# Designing a nanobody against ABHD10

The target is the mitochondrial palmitoyl-protein thioesterase ABHD10.

Target sequence: MNTLFIKNRKGQKVSVLVEGEDNTAGLAFVMHGLGGWKEQPHIQTFSNTFLENGFTSVRFDTTNTYGESEGNYEEATTTNYYEDLEDVILWTKGQSWYKEPFWLAGHSLGGICTALYAEKHLERIVGLAPISAVVSGNLSATTPKYAVAMNTWEKTGWFEYRSSSDSGRMKRLPWSHMVDRLTYDLLPEAHKLTMPVLLIVGDQDDSTPSEHQKMLFDAIVGPKEMHIIKGAPHTFVDPKHLEEIKTLFDRWIKKYA

Starting nanobody, numbered sequentially rather than by an antibody scheme: QVQLVESGGGLVQAGGSLRLSCAASGFTFSIFSIAWYRQAPGKEREWVAAIAGSSSYTKYADSVKGRFTISRDNAKNTVYLQMNSLKPEDTAVYYCYVSTEGPYWGQGTQVTVSA

Here is the predicted structure of the unmutated complex.
Amino acid sequence: MNTLFIKNRKGQKVSVLVEGEDNTAGLAFVMHGLGGWKEQPHIQTFSNTFLENGFTSVRFDTTNTYGESEGNYEEATTTNYYEDLEDVILWTKGQSWYKEPFWLAGHSLGGICTALYAEKHLERIVGLAPISAVVSGNLSATTPKYAVAMNTWEKTGWFEYRSSSDSGRMKRLPWSHMVDRLTYDLLPEAHKLTMPVLLIVGDQDDSTPSEHQKMLFDAIVGPKEMHIIKGAPHTFVDPKHLEEIKTLFDRWIKKYA
Amino acid sequence: QVQLVESGGGLVQAGGSLRLSCAASGFTFSIFSIAWYRQAPGKEREWVAAIAGSSSYTKYADSVKGRFTISRDNAKNTVYLQMNSLKPEDTAVYYCYVSTEGPYWGQGTQVTVSA
Repeated sequence: MNTLFIKNRKGQKVSVLVEGEDNTAGLAFVMHGLGGWKEQPHIQTFSNTFLENGFTSVRFDTTNTYGESEGNYEEATTTNYYEDLEDVILWTKGQSWYKEPFWLAGHSLGGICTALYAEKHLERIVGLAPISAVVSGNLSATTPKYAVAMNTWEKTGWFEYRSSSDSGRMKRLPWSHMVDRLTYDLLPEAHKLTMPVLLIVGDQDDSTPSEHQKMLFDAIVGPKEMHIIKGAPHTFVDPKHLEEIKTLFDRWIKKYA
Repeated sequence: QVQLVESGGGLVQAGGSLRLSCAASGFTFSIFSIAWYRQAPGKEREWVAAIAGSSSYTKYADSVKGRFTISRDNAKNTVYLQMNSLKPEDTAVYYCYVSTEGPYWGQGTQVTVSA
């Protein structure tokens, strides 16, 4: 377990965890979603499945989250999460264990970030797993989580809510978070996802529902599979759901590694 | 039905200006981000600019920053792209785009910038 700090393009500390540096099967990056951190159960499940398949695994806390990186949650945007992903990948290019092409897995906001990276750098990516991914900022605005809040959020400048990932912590996000998110969309360039893609979503997901994943699935032209986890919410914490996800990841990795 | 209809394209000399319009219908215009994309002959479609719902928040591709301005009129359900200081490399078909319950594109409007 090698946790270390790097600096992003803004000079902020980013906490990075590298595991399996001596492993030779490949390199994988695993990215958390909004307000997440690199030790969440589902993030560890993705990373451990790569490690068990002989990969080097890289996880990190974005800035502006509740992990060990700098920043404030109220400054979180899709843009800052994406830029932290780029900066972590750039840093890894100087490491002895760096390999191209590599694998990406991301949950929620990390799902759209890893998929956007793959759309831009498709030659670098062996496999992509956007899990319960944000597909489009516009689609986010239509969901049960956000739709009823949109007018109040804009007028007051703030969206206040109770955390789904941190047991009842009250959080708030400025309207600028949603405005930034509204500018991102995977669908126009999803045809660039020519690498194998694994989509997983819970059927109880009110933030990034299966209908959104189906739109992304249909727009992908390369090898693809989509799985719906019955009874699962947006953030996977139930051991039953995590075991099902691990099985799906393991099969997918073995198929395309 | 979601419809997007672009207009305002044409032929212009380098250094000139054009204003594109995208008339939208069939969805709640004021809450959705609208984007402009363009596709030059023999090239892939590329993102140009986006504007959030009832906000003045905008984003631009690096290649057009400072020259292009995206705006919207929610009363008219219309998005505009003001293109100034046009260059030959801006020659493309320009598309308006929105995702609502699915992805929707306009038919496109041709912009041709002569040397």

Every structure and binding outcome here comes from computation, not from experiment.

## S99H and T100V

What happens when the binder's CDR3 takes histidine at 99 and valine at 100?

Prediction: Computed binding goes down, and the starting design remains the baseline. S99 hydrogen-bonds to target S136 and D185, and through its backbone to N138, while T100 only grazes target L139. The variant cannot be placed reliably, so its contacts are unknown. Histidine may be too large for the serine's polar niche, but the two mutations are not separated.

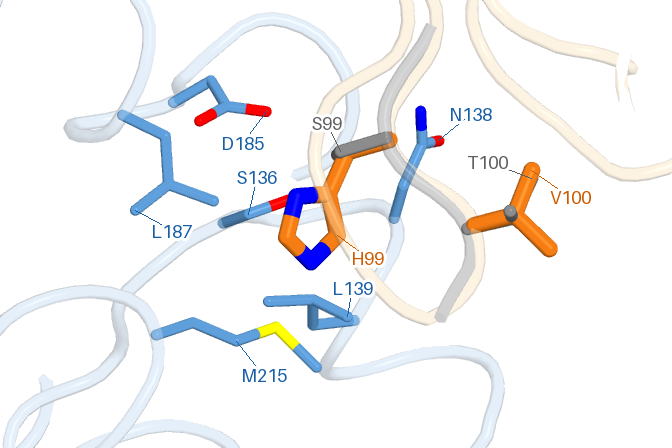
S99H and T100V laid onto the earlier pose, with old side chains gray, new ones orange and target residues, including S136, N138 and D185, blue. Each close-up shows one of several predicted models, with close polar atoms joined by dashes; some don't hold up in repeat predictions, and the text doesn't count them.

## S54W

How does tryptophan compare with serine at CDR2 position 54?

Prediction: The variant is predicted to bind more tightly, and S54W joins the baseline. The serine's hydrogen bond to target E154 gives way to packing against target M150, N151, W175 and L182. Covering this largely nonpolar patch with a broad ring probably outweighs the lost bond. Among other shifts, binder S33 gains a hydrogen bond to target N138, and binder F32 loses contact with target T142.

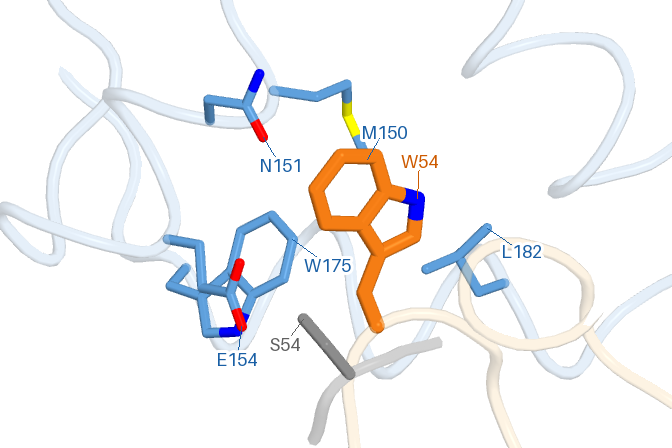
S54W among target M150, N151, E154, W175 and L182.

## S56R

What does a long, positively charged arginine do at CDR2 position 56?

Prediction: It lowers computed binding, so S56 stays. Neither side chain makes a lasting contact with the target, but the neighboring binder residue S55 loses its packing against target V179. The cost may therefore be indirect, through a shift in the loop.

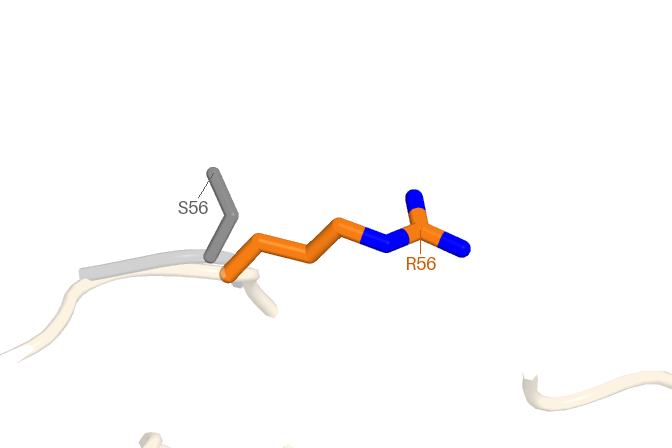
S56R, with no target residue near enough to be drawn.

## T100V and E101D

How does the binder respond to valine at 100 paired with a shorter acid at 101?

Prediction: Computed binding goes up, and both mutations are carried forward. Before and after, position 100 only brushes target L139 and position 101 target M215, so their own contacts do not explain the gain. Binder S99 adds a hydrogen bond to target N138, while binder R45 loses its backbone bond to target K192. CDR3 may settle better, though neither mutation can be credited alone.

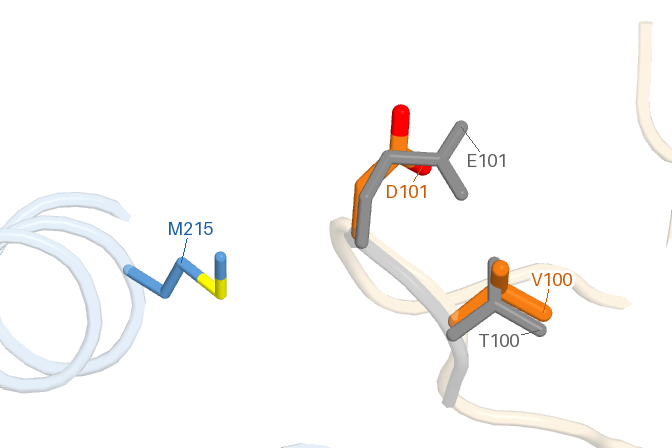
T100V and E101D near target M215.

## S33L

What follows from replacing the serine at CDR1 position 33 with leucine?

Prediction: The variant is expected to bind more weakly, and the baseline keeps S33. Leucine retains the backbone hydrogen bond to target N138 and rests against target L182 and T183. Lacking a hydroxyl, however, it gives up the serine's bonds to N138 and the L182 backbone. Binder K59 also loses its links to target T79 and D180. The added nonpolar contact apparently cannot repay these polar losses.

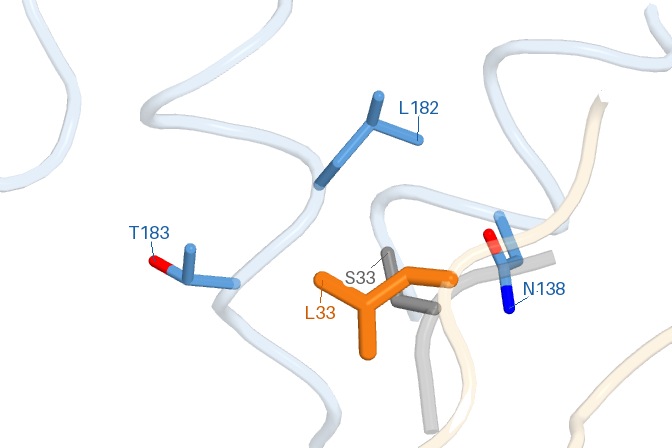
S33L beside target N138, L182 and T183.

## G53R

What is the effect of arginine in place of the glycine at CDR2 position 53?

Prediction: Computed binding drops sharply, so G53 is retained. The glycine lies just within reach of target L182, and the arginine variant has no dependable modelled position on the target. There may be too little room for a large side chain, or the loop may need a backbone shape that glycine adopts most easily.

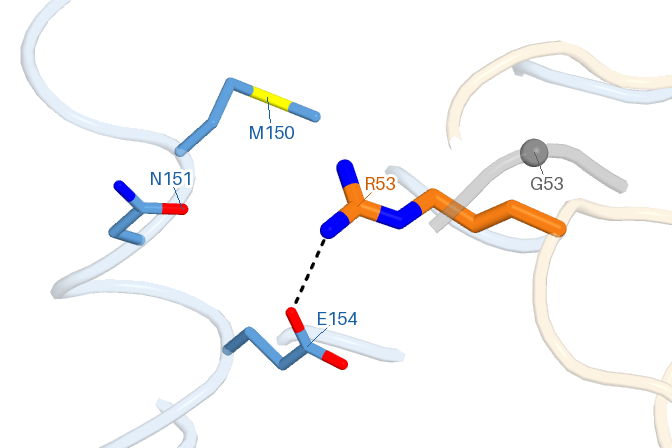
G53R with target M150, N151 and E154.

## A52L and W54Y

How does CDR2 fare with a larger side chain at 52 and a smaller aromatic ring at 54?

Prediction: This variant is predicted to bind much more weakly and is set aside. L52 presses against target V179, L182 and T183, which alanine only skims. Y54 keeps target M150 and W175 but lacks the tryptophan's contacts with N151 and L182. Binder Y57 also loses target T183, and binder K59 its bond to target T79. Leucine may displace its neighbors, tyrosine may cover too little surface, or both.

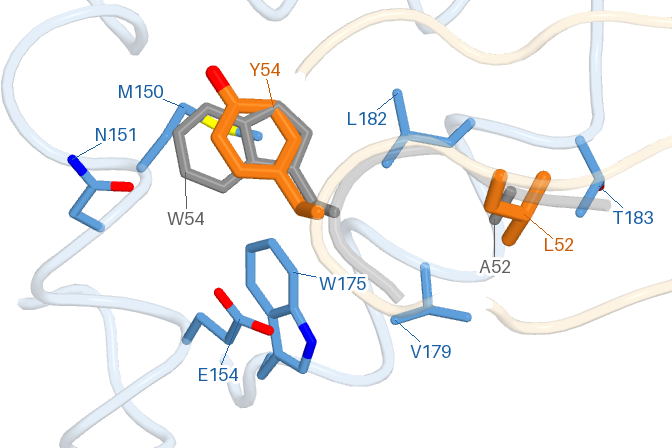
A52L and W54Y with target residues including M150, W175, V179 and L182.

## S33D and D101Y

What if the binder gains an aspartate at 33 and exchanges the one at 101 for tyrosine?

Prediction: Computed binding falls steeply, and the baseline stands. No trustworthy complex emerges for the variant. In the baseline, S33 bonds to target N138 and the L182 backbone, whereas D101 hardly meets target M215. A charged aspartate cannot donate a hydrogen bond as serine does, making S33D a plausible cause, although D101Y may contribute.

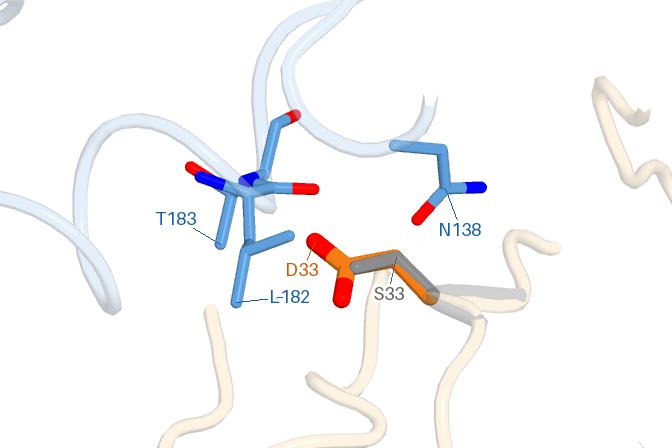
S33D laid onto the earlier pose beside target N138, L182 and T183.

## I31V and G102P

What comes of trimming CDR1 position 31 to valine while placing proline at CDR3 position 102?

Prediction: The pair is predicted to bind far more weakly, and neither mutation is kept. I31 has only marginal contact with target N138, as does G102 with target M215, and the variant's placement is uncertain. Contacts therefore do not explain the loss. Proline restricts the backbone and might distort CDR3, but it is not tested alone.

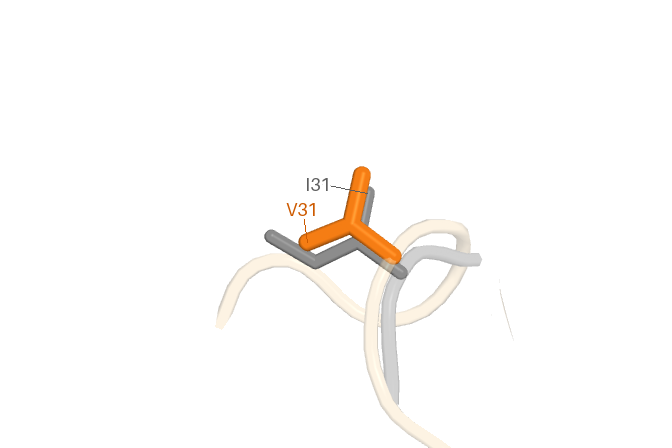
I31V, with no target residue close enough to show.

## Y97H and P103Y

How do histidine at 97 and tyrosine at 103 affect CDR3?

Prediction: Computed binding goes down by a large margin, leaving the baseline unchanged. H97 still meets target P188 but loses the tyrosine's hydrogen bond and packing with target D185. Y103 keeps the proline's contact with target L187 and adds A219. Meanwhile, binder S99 loses hydrogen bonds to target S136 and N138, which suggests that the pair unsettles the loop's polar attachments.

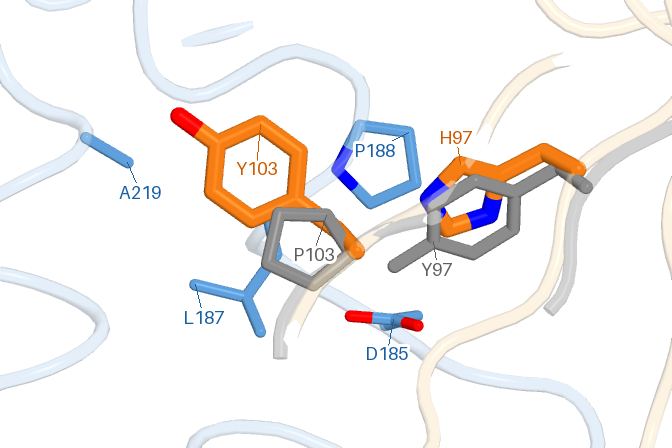
Y97H and P103Y near target D185, L187, P188 and A219.

## S99T

What difference does the extra methyl group of threonine make at binder position 99?

Prediction: The variant is predicted to bind much more tightly and becomes the baseline. T99 preserves the hydrogen bond to target D185 and the backbone bond to N138, and now nestles against target L139. The side-chain bonds to target S136 and N138 disappear, as do binder Y97's contacts with D185. Threonine probably suits this spot because it adds nonpolar contact while keeping a hydroxyl, and its branching may also steady the loop.

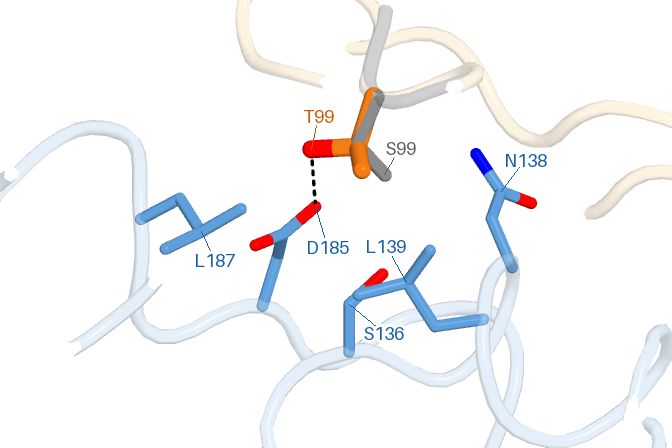
S99T among target S136, N138, L139, D185 and L187.

## K59H

How does histidine compare with lysine at CDR2 position 59?

Prediction: Computed binding decreases, so K59 remains. Lysine forms a salt bridge with target D180, hydrogen-bonds to T79 and lies along T183. Histidine bonds to target T183 and contacts both it and Y184, but no longer engages D180 or T79. Being shorter and mostly neutral, it likely lacks the reach and charge this position favors.

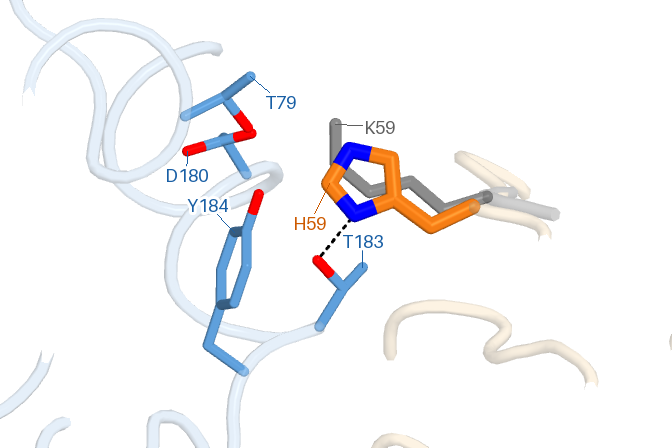
K59H with target T79, D180, T183 and Y184.

## A52S and G53F

What happens with serine at binder position 52 and phenylalanine at 53?

Prediction: The variant is modelled to bind much more weakly and is dropped. Both new residues lean on target L182, and F53 also reaches target M150, where the original pair makes only glancing contact with the target. Binder W54, however, loses L182. Phenylalanine may compete with tryptophan for the same patch. Together with G53R, this suggests that position 53 tolerates bulk poorly, though A52S could share the blame.

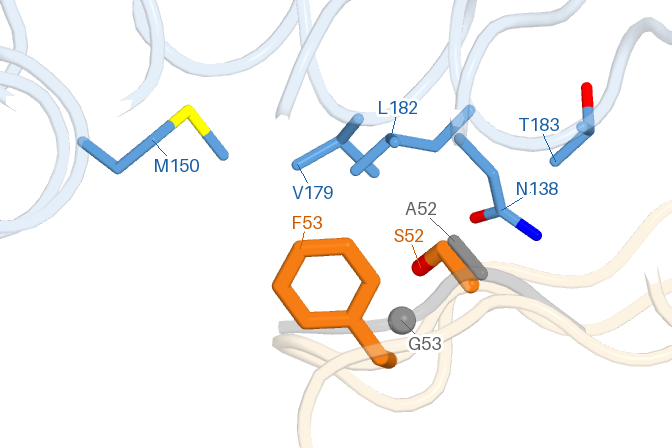
A52S and G53F near target N138, M150, V179, L182 and T183.

## V100W

What does a large aromatic side chain do at CDR3 position 100?

Prediction: Computed binding goes down, and valine stays. Like valine, tryptophan scarcely reaches target L139, and binder T99 gains contact with target S136. These contacts do not account for the decline. Unlike at position 54, the ring seems to find no surface to cover.

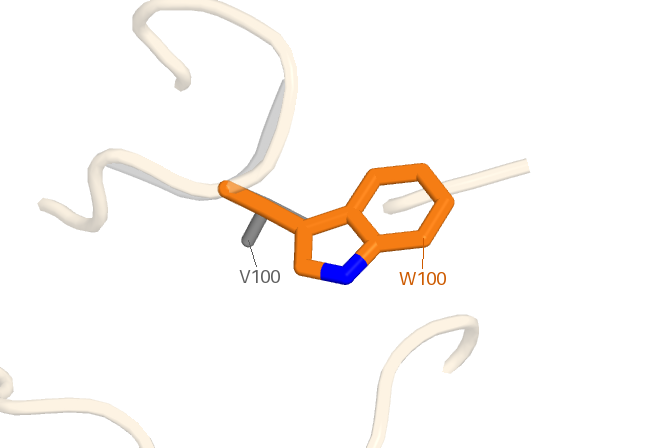
V100W, with no target residue within drawing distance.

## S33L and D101H

How does leucine at binder position 33 behave alongside histidine at 101?

Prediction: This combination is predicted to bind more weakly and is not adopted. L33 again trades the serine's side-chain hydrogen bonds for packing against target L182 and T183, while H101, like aspartate, only grazes target M215. Binder W54, S55 and K59 lose contacts with target L182, V179 and T79, respectively. Since S33L alone also lowers computed binding, it is the likelier cause.

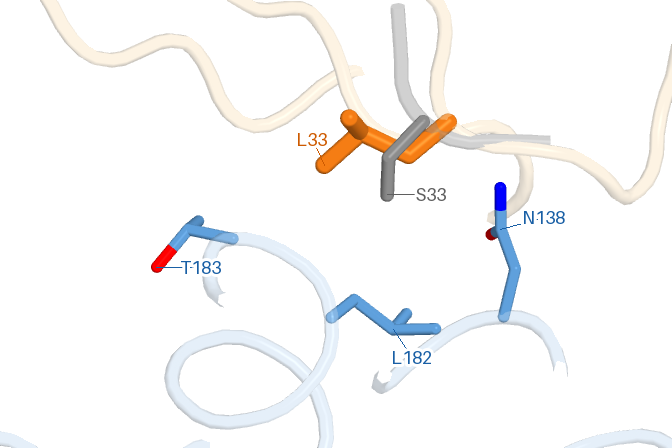
S33L next to target N138, L182 and T183.

## Y57W

What results from enlarging the ring at CDR2 position 57?

Prediction: Computed binding declines, so the baseline retains Y57. Tyrosine lies across target V179 and T183, whereas tryptophan contacts only V179. The larger ring presumably fits this stretch of helix less well.

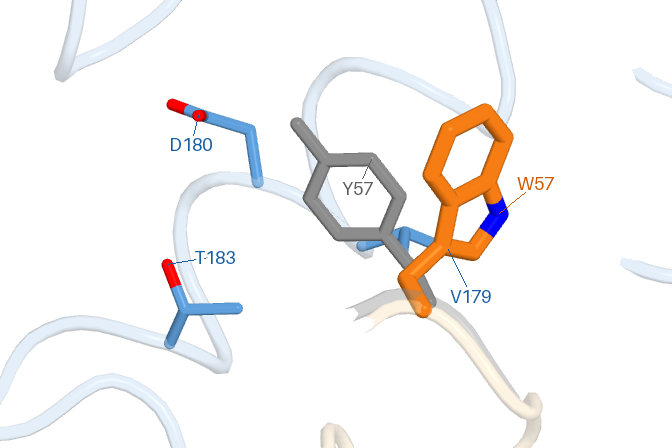
Y57W beside target V179, D180 and T183.

## S55V and Y57M

How does the binder fare with valine at 55 and a flexible methionine at 57?

Prediction: It is expected to bind more weakly, and neither mutation is carried forward. V55 contacts target V179 as serine does. M57 also keeps V179 but loses target T183, although binder K59 gains a hydrogen bond to that residue. The parallel with Y57W suggests that tyrosine's contact with T183 matters, while the effect of S55V remains unresolved.

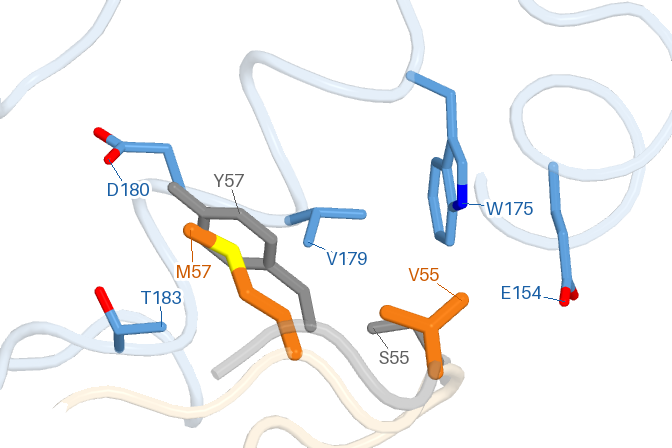
S55V and Y57M with target residues including V179, D180 and T183.

## The final design: S54W, S99T, T100V and E101D

The best design carries these four mutations and is predicted to bind much more tightly than the starting nanobody, with a confidently modelled interface.

Final sequence: QVQLVESGGGLVQAGGSLRLSCAASGFTFSIFSIAWYRQAPGKEREWVAAIAGWSSYTKYADSVKGRFTISRDNAKNTVYLQMNSLKPEDTAVYYCYVTVDGPYWGQGTQVTVSA

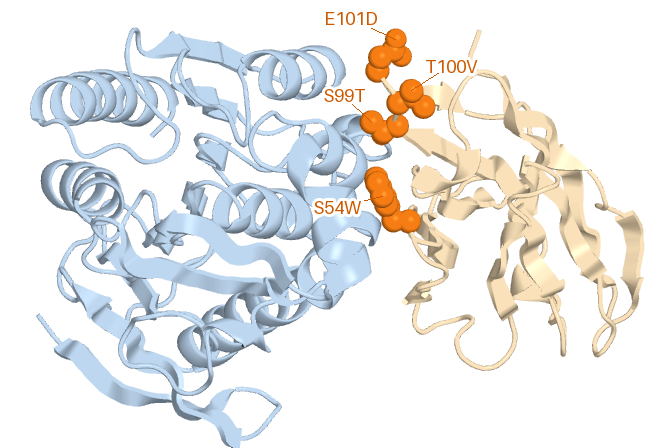
The final complex, with the target pale blue, the binder pale orange and the side chains that differ from the start as orange spheres.

## What this target wants from a binder

The predictions favor nonpolar contact where the target offers a matching surface. At binder position 54, that means tryptophan against target M150, N151, W175 and L182. At 99, it means threonine, which reaches target L139 while still bonding to D185. V100 and D101 are favored as a pair, despite little direct contact.

Polar attachments matter too. The models prefer a small hydroxyl side chain at binder position 33 for target N138 and the L182 backbone, and a long, positive lysine at 59 for target D180 and T79. Tyrosine at 57 spans target V179 and T183. Binder Y37, Y97 and W105 gather around target P188, though their individual contributions are untested.

The predictions argue against bulk at binder positions 52 and 53, arginine at 56, and tryptophan at 57 or 100. Evidence at 52 comes only from paired mutations, as does the caution against changing Y97, G102 or P103. Throughout, an added contact is no guarantee of tighter predicted binding, especially when it costs neighboring residues their own.